# Mutations in a minibinder against an Anabaena variabilis HEAT repeat protein

## Starting design

The starting design is a 93-residue minibinder that rests its third and fourth helices against a helical face of a HEAT repeat domain-containing protein from Anabaena variabilis.

Target sequence: GTEAAIPGLLELLKDSESNVRSSAAFALVRIGTEAAIPGLLELLKDSESNVRSSAAFALGNIGTEAAIPGLLELLKDSESNVRSSAAFALVRIGTEAAIPGLLELLKDSESNVRSSAAFALG

Starting design: MVEEILEKIEKLLEEAEEVLKNGGSKKEFLKILKQIQKLVVELKRIIPEEEALKDFEPNLKFIELQAKSNKDWERYAFWARFAFEEFVDKLNQ

Computed backbone of the complex, before any changes:
Amino acid sequence: GTEAAIPGLLELLKDSESNVRSSAAFALVRIGTEAAIPGLLELLKDSESNVRSSAAFALGNIGTEAAIPGLLELLKDSESNVRSSAAFALVRIGTEAAIPGLLELLKDSESNVRSSAAFALG
Amino acid sequence: MVEEILEKIEKLLEEAEEVLKNGGSKKEFLKILKQIQKLVVELKRIIPEEEALKDFEPNLKFIELQAKSNKDWERYAFWARFAFEEFVDKLNQ
Repeated sequence: GTEAAIPGLLELLKDSESNVRSSAAFALVRIGTEAAIPGLLELLKDSESNVRSSAAFALGNIGTEAAIPGLLELLKDSESNVRSSAAFALVRIGTEAAIPGLLELLKDSESNVRSSAAFALG
Repeated sequence: MVEEILEKIEKLLEEAEEVLKNGGSKKEFLKILKQIQKLVVELKRIIPEEEALKDFEPNLKFIELQAKSNKDWERYAFWARFAFEEFVDKLNQ
């Protein structure tokens, strides 16, 4: 990644197209700038589930404890891909705070969530 | 031997991206992911203490699980590319 692109990528985190928001998130994670963290945290509340799941995956790869509260909320997200991504991200961060929520996901209605929770706890 | 395996993974990712562009199937994508995972097992035998593998291997497994369970599987090719580029960045540090 290139640092010269950071201001532009930060603006793209608010782009009208969900694909653009997700791509900007991944690019900023690759650059490794702490300047991106507030914007990435906002994406955990994005209206589009693909953006929420992408932000969770990206934040898990960063490993920032700042993401823990938002990721814990996503364990109860309406969309299964978001719940799965939040579970995986929390394991990557390595917080015991996630354990009660992960145990609940073992009983989730969707098999991909149950599999992700088992993978996360294993 | 590590460089050779990285080149094979890169070619497989390019193949996965071609599957996307040509309207290919989830099944084709998943086959490619399995091939990449086998190459990661080979990397583990060569560089077993490499910390970057502790991120890359589980990322690939998670991406596979997500792609299997979602109709909109195409985005996971981008996640796979991201995970590999992160891995290569960490190897070069």

The binder's Phe62, Trp79 and Phe82 gather around target Phe57. Toward the edges, binder Asp55 forms a salt bridge with target Arg92, while binder Glu85 and Asp89 pair with target Arg30. All structures and outcomes described here come from computation, not from laboratory measurement.

## Trial 1: P58K

The P58K variant is predicted to bind far more weakly than the starting design. Pro58, on binder helix 3, packs against target Phe88. The lysine variant has no reliable modelled pose, but repulsion from nearby target Arg92 is a plausible cause. The mutation is dropped.

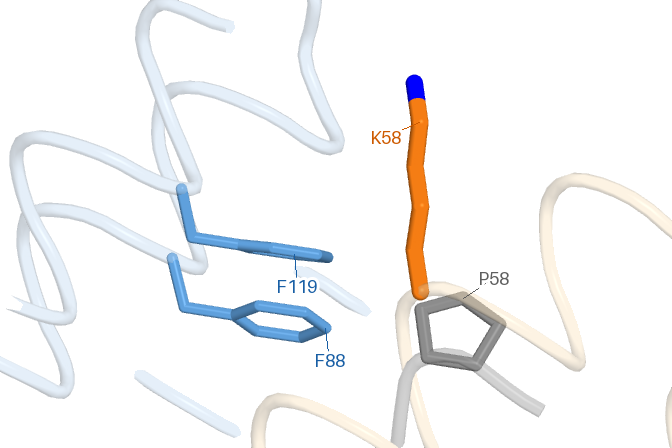
P58K near target Phe88 and Phe119, with the old side chain in gray, the new one in orange and target residues in blue. Dashes in these pictures mark polar contacts in a single prediction; some don't hold up in repeat predictions, and the text doesn't count them.

## Trial 2: F62Y

With F62Y, the predicted strength of binding falls sharply. Phe62, on helix 3, lies against target Phe57, Ser84, Ser85 and Phe88. Tyrosine adds only a hydroxyl, yet the complex can no longer be modelled with confidence. The site may lack room for that polar group, and Phe62 stays.

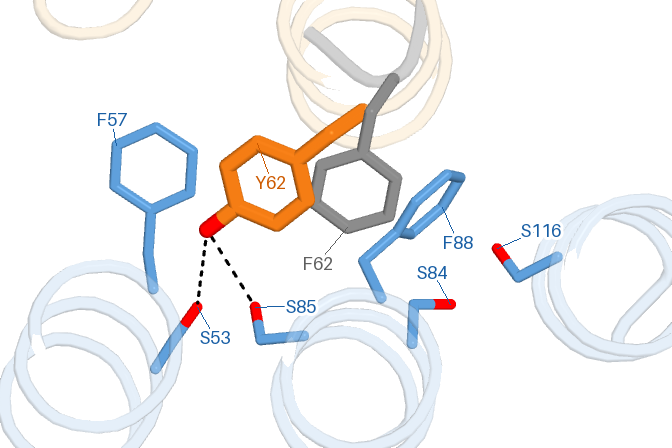
F62Y among target Phe57, Ser84, Ser85 and Phe88.

## Trial 3: P58E and N70Q

Together, P58E and N70Q are predicted to be beneficial for binding. Glu58 replaces the proline's packing on target Phe88 with a salt bridge to target Arg92. In a binder loop, Asn70 only grazes target Asn81, and Gln70 remains similarly peripheral. The new charge pair is the likelier explanation, although the mutations are not tested apart. Both are carried forward in the new running best.

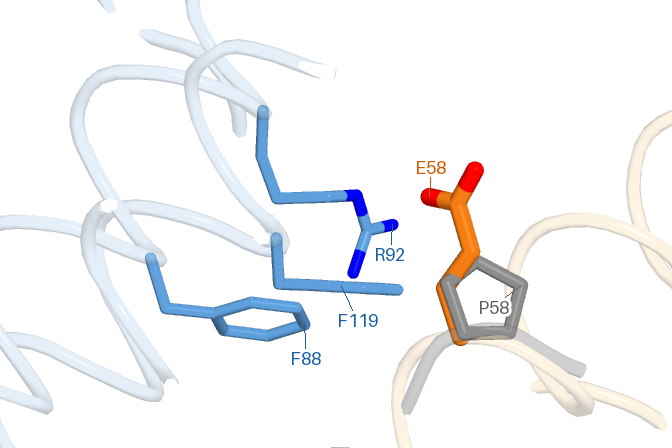
P58E beside target Phe88, Arg92 and Phe119.

## Trial 4: F62S and R75A

Introducing F62S and R75A severely impairs predicted binding. Serine removes the ring that sits between target Phe57 and Phe88, while alanine removes the helix 4 side chain that reaches target Asn50. No dependable pose emerges, and the loss cannot be assigned to either mutation alone. Neither is kept.

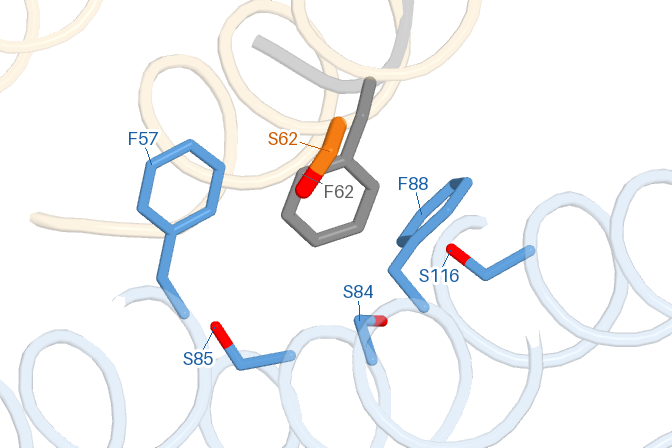
F62S with target Phe57, Ser84, Ser85 and Phe88.

## Trial 5: E10D

The E10D variant is expected to bind about as well as the running best. Position 10 lies on helix 1, where neither glutamate nor the shorter aspartate makes a lasting contact with the target. The running best is unchanged.

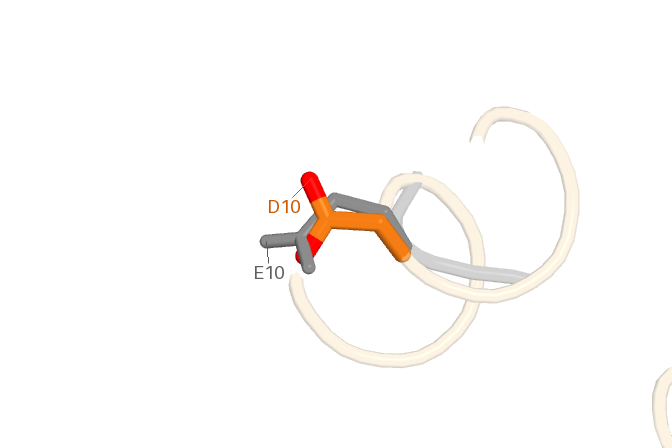
E10D, with no target residue close enough to be drawn.

## Trial 6: W79M

Bearing W79M, the binder is predicted to bind much less strongly. Trp79, on helix 4, packs against target Phe26, Ser53, Ser54 and Phe57 and hydrogen-bonds to Ser54. Methionine reaches the phenylalanines but not the serines, and binder Ile63 loses contact with target Phe57. A new hydrogen bond from binder Gln66 to target Ser116 apparently cannot make up for the broad indole ring. Trp79 is retained.

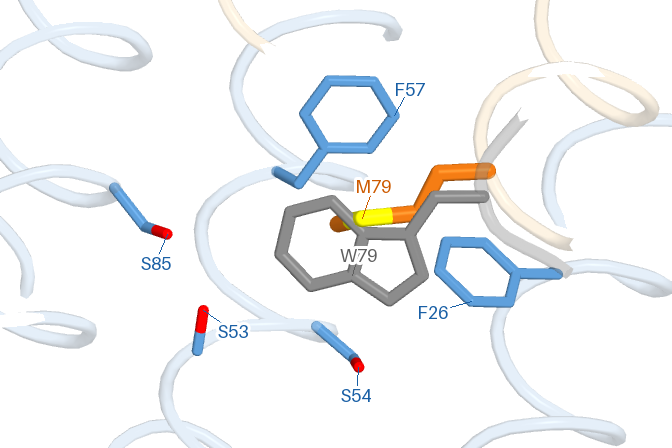
W79M facing target Phe26, Ser53, Ser54 and Phe57.

## Trial 7: E58V

Compared with the running best, the E58V variant has weaker predicted binding. Valine gives up the salt bridge to target Arg92 and instead packs against target Phe88, Val91, Arg92 and Phe119. Binder Lys61 and Leu65 gain packing, while binder Phe62, Ile63 and Trp79 each lose some. Charge pairing seems to be worth more here than added hydrophobic contact, and Glu58 stays.

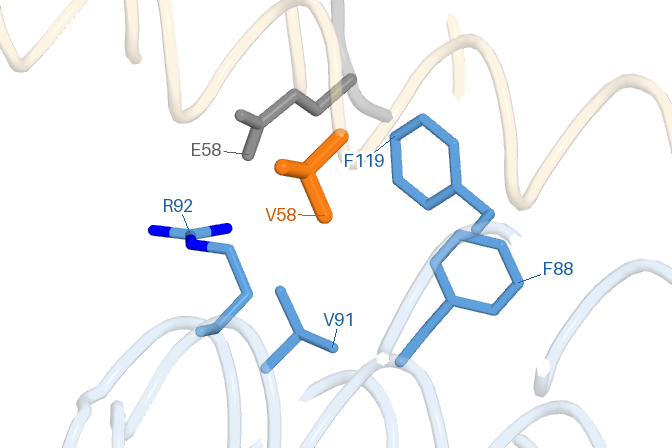
E58V near target Phe88, Val91, Arg92 and Phe119.

## Trial 8: F82L

For the F82L variant, computed binding strength drops steeply. Phe82, on helix 4, spans target Phe26, Val29, Arg30, Phe57 and Asn61, and leucine no longer reaches Arg30 or Asn61. Binder Glu86 gains a salt bridge to target Arg92, but binder Asp55 loses its own, and hydrogen bonds from binder Asn59 and Trp79 disappear. The smaller side chain appears to unsettle the surrounding interface, and it is not adopted.

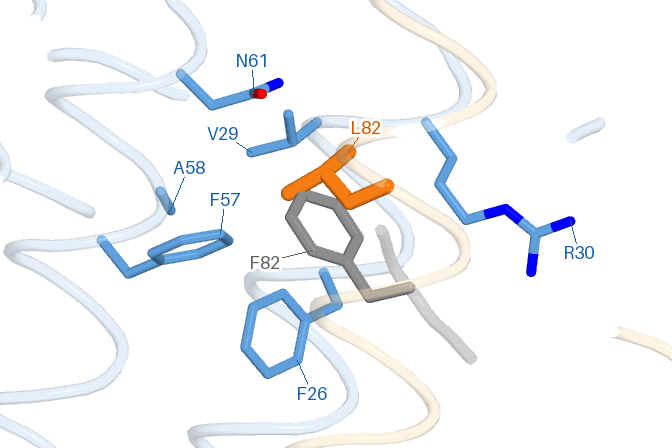
F82L among target Phe26, Val29, Arg30, Phe57 and Asn61.

## Trial 9: W79I

In the model, W79I is highly detrimental to binding. Like methionine, isoleucine keeps contact with target Phe26 and Phe57 but loses Ser53 and Ser54. Binder Arg75 takes over hydrogen bonding to target Ser54, which suggests that restoring such a bond is not enough without the ring's shape. The mutation is discarded.

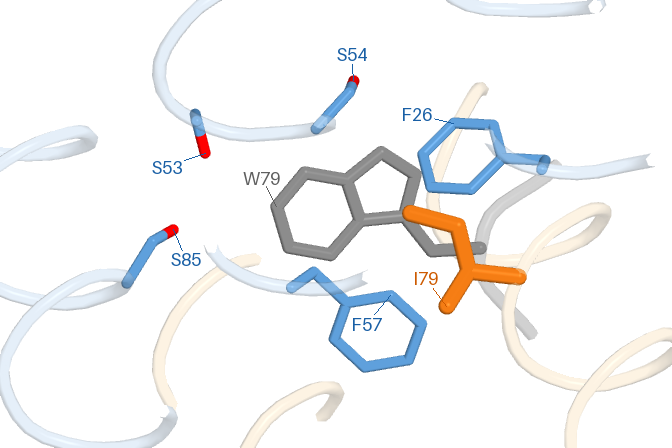
W79I with target Phe26, Ser53, Ser54 and Phe57.

## Trial 10: E58F and F82I

When introduced together, E58F and F82I are predicted to impair binding. Phe58 exchanges the salt bridge to target Arg92 for packing like that of valine, and Ile82 falls short of target Asn61. Binder Glu86 picks up target Arg92, but binder Trp79 loses its hydrogen bond and binder Asp89 its salt bridge. Either mutation could contribute, and neither is kept.

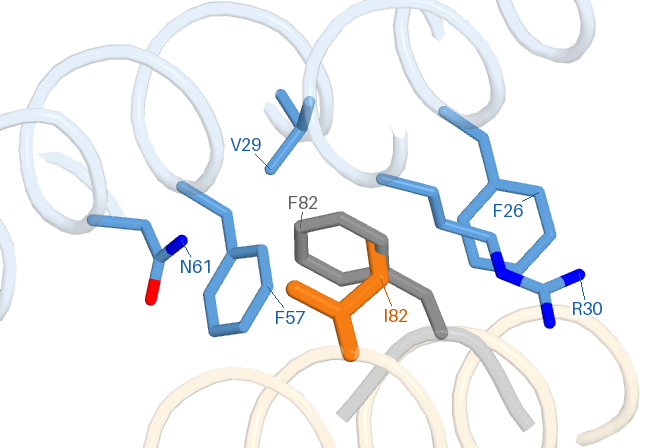
F82I beside target Phe26, Val29, Arg30, Phe57 and Asn61.

## Trial 11: D55F

The D55F variant is expected to bind the target less well. Phenylalanine at this helix 3 position still lies against target Arg92 but cannot form the aspartate's salt bridge. The bridges from binder Glu85 and Asp89 to target Arg30 also vanish, so the cost may extend across the interface. Asp55 is retained.

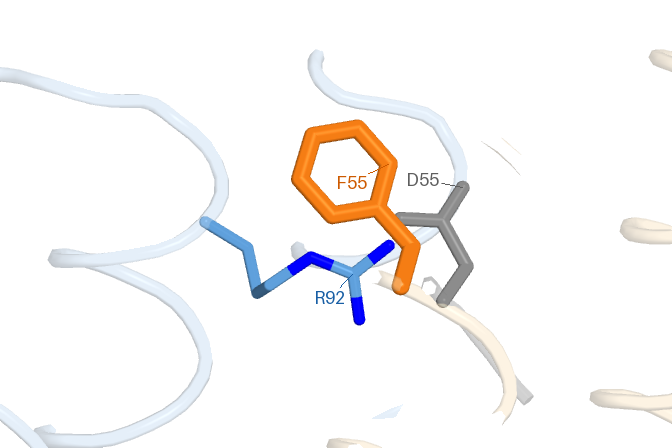
D55F next to target Arg92.

## Trial 12: W79L

With W79L, the binder is predicted to hold the target far less strongly. Leucine offers neither the flat surface of tryptophan nor its hydrogen bond to target Ser54. The pose is too uncertain for new contacts to be assigned, but the result agrees with the methionine and isoleucine variants. Trp79 stays.

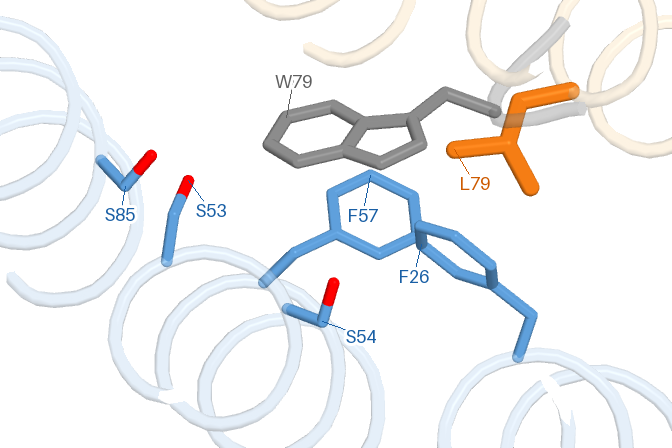
W79L near target Phe26, Ser53, Ser54 and Phe57.

## Trial 13: S69T and F82L

The variant combining S69T and F82L has much weaker predicted binding than the running best. Thr69, on helix 3, still touches target Asn112 but loses the serine's hydrogen bond. Leu82 loses target Arg30, and the polar links from binder Asp55 and Asn59 to target Arg92 and Asn61 again break. F82L alone gives a large loss, so the effect of S69T is unresolved. Both are dropped.

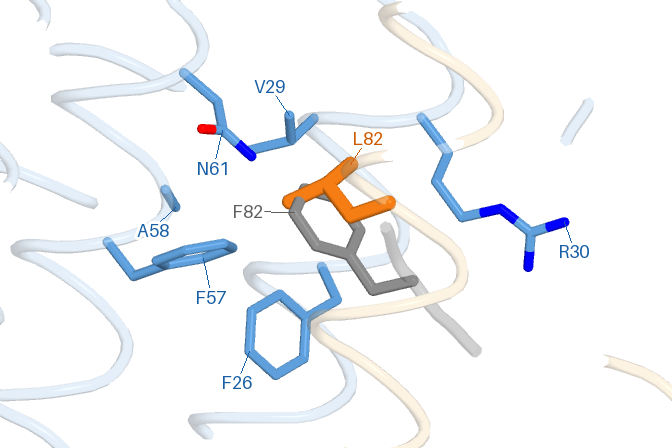
F82L with target Phe26, Val29, Arg30, Phe57 and Asn61.

## Trial 14: E86F

For the E86F variant, the predicted strength of binding grows markedly. Glu86, on helix 4, only brushes target Val29 and Arg30, whereas phenylalanine packs against target Val29 and Asn61. One helical turn from binder Phe82, the new ring probably extends the hydrophobic patch, and it replaces an acid that held no salt bridge in the running best. E86F is carried forward.

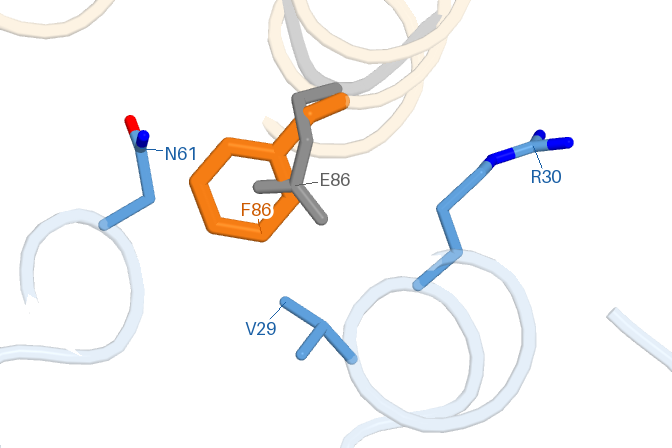
E86F facing target Val29, Arg30 and Asn61.

## Trial 15: Y76T

Y76T is computed to be detrimental to binding. Tyr76, on helix 4, makes only glancing contact with target Asn81, and threonine makes no persistent contact. So small a difference does not readily explain the result. The running best keeps Tyr76.

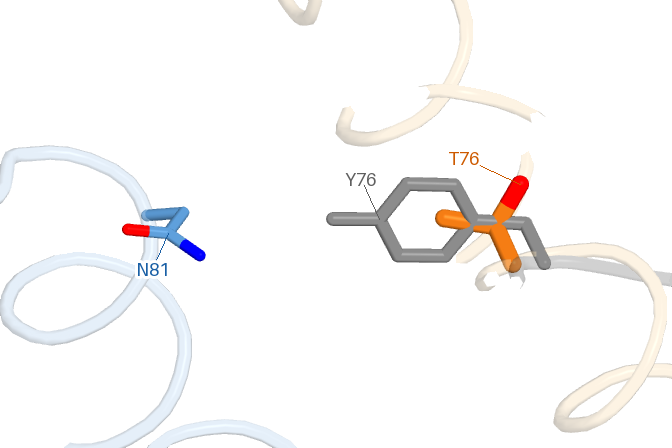
Y76T near target Asn81.

## Trial 16: W79M and E85D

Introducing W79M and E85D impairs modelled binding. Met79 again loses target Ser53 and Ser54, while Asp85, on helix 4, preserves the glutamate's packing and salt bridge with target Arg30. Binder Gln66 gains a hydrogen bond to target Asn112. Given the earlier trials, the missing tryptophan is the likelier cause, though E85D is not tested alone. Neither is kept.

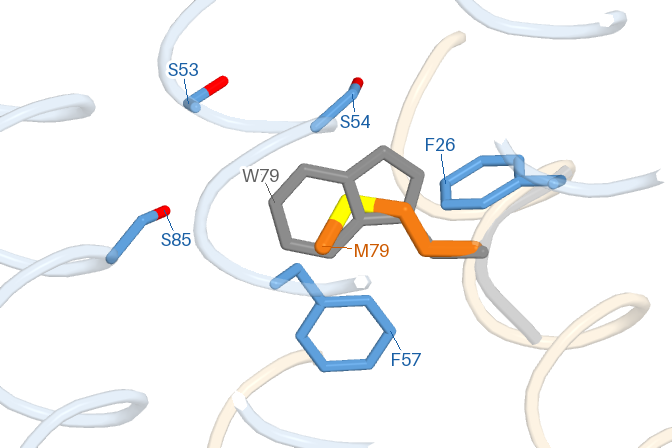
W79M among target Phe26, Ser53, Ser54 and Phe57.

## Trial 17: F82I

The F82I variant is predicted to bind worse than the running best. Isoleucine keeps target Phe26, Val29 and Arg30 but loses Phe57 and Asn61. Binder Asp89 loses its salt bridge to target Arg30, which now lies near the like charge of binder Arg81. As with leucine, an aliphatic side chain seems unable to span the site, and Phe82 stays.

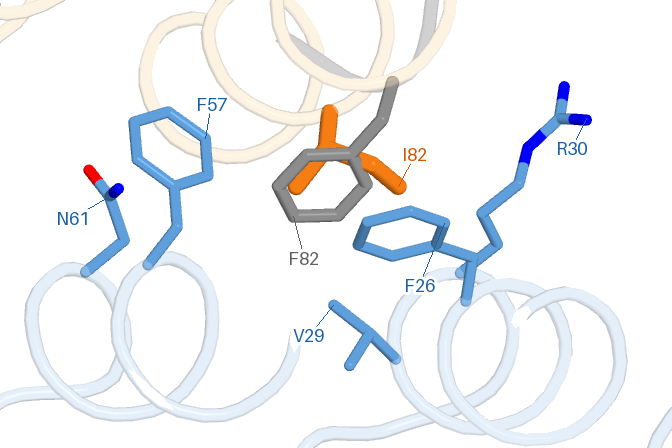
F82I against target Phe26, Val29, Arg30, Phe57 and Asn61.

## Final design

The best design overall carries P58E, N70Q and E86F. It is predicted to bind far better than the starting design, with a confidently modelled interface in which Glu58 both pairs with target Arg92 and packs against target Phe88.

Final design: MVEEILEKIEKLLEEAEEVLKNGGSKKEFLKILKQIQKLVVELKRIIPEEEALKDFEENLKFIELQAKSQKDWERYAFWARFAFEFFVDKLNQ

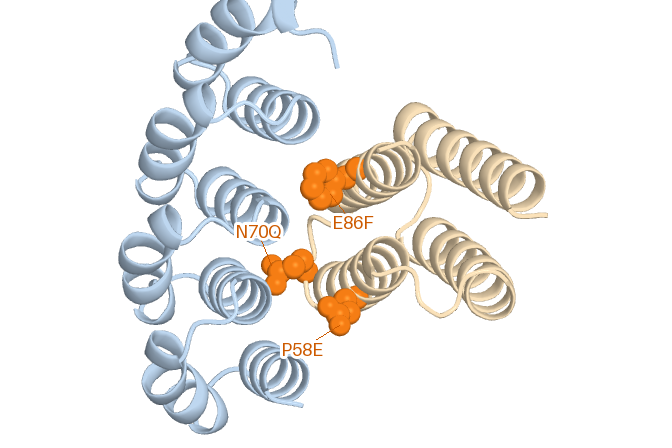
The final complex, with the target in pale blue, the binder in pale orange and the side chains that differ from the start as orange spheres.

## What the target wants from a binder

The predictions favor an aromatic core around target Phe57. It consists of binder Phe62 reaching toward target Phe88, Trp79 covering target Phe26, Ser53 and Ser54, and Phe82 spanning from target Phe26 to Asn61. Phenylalanine at binder position 86 extends this core over target Val29.

At the edges, the predictions favor acids facing the target's arginines: binder Asp55 and Glu58 for Arg92, and binder Glu85 and Asp89 for Arg30, although the latter pair is supported mainly by its modelled contacts. They disfavor lysine at binder position 58, hydrophobic replacements for the acids at 55 and 58, tyrosine at 62, threonine at 76, and aliphatic side chains at 79 and 82.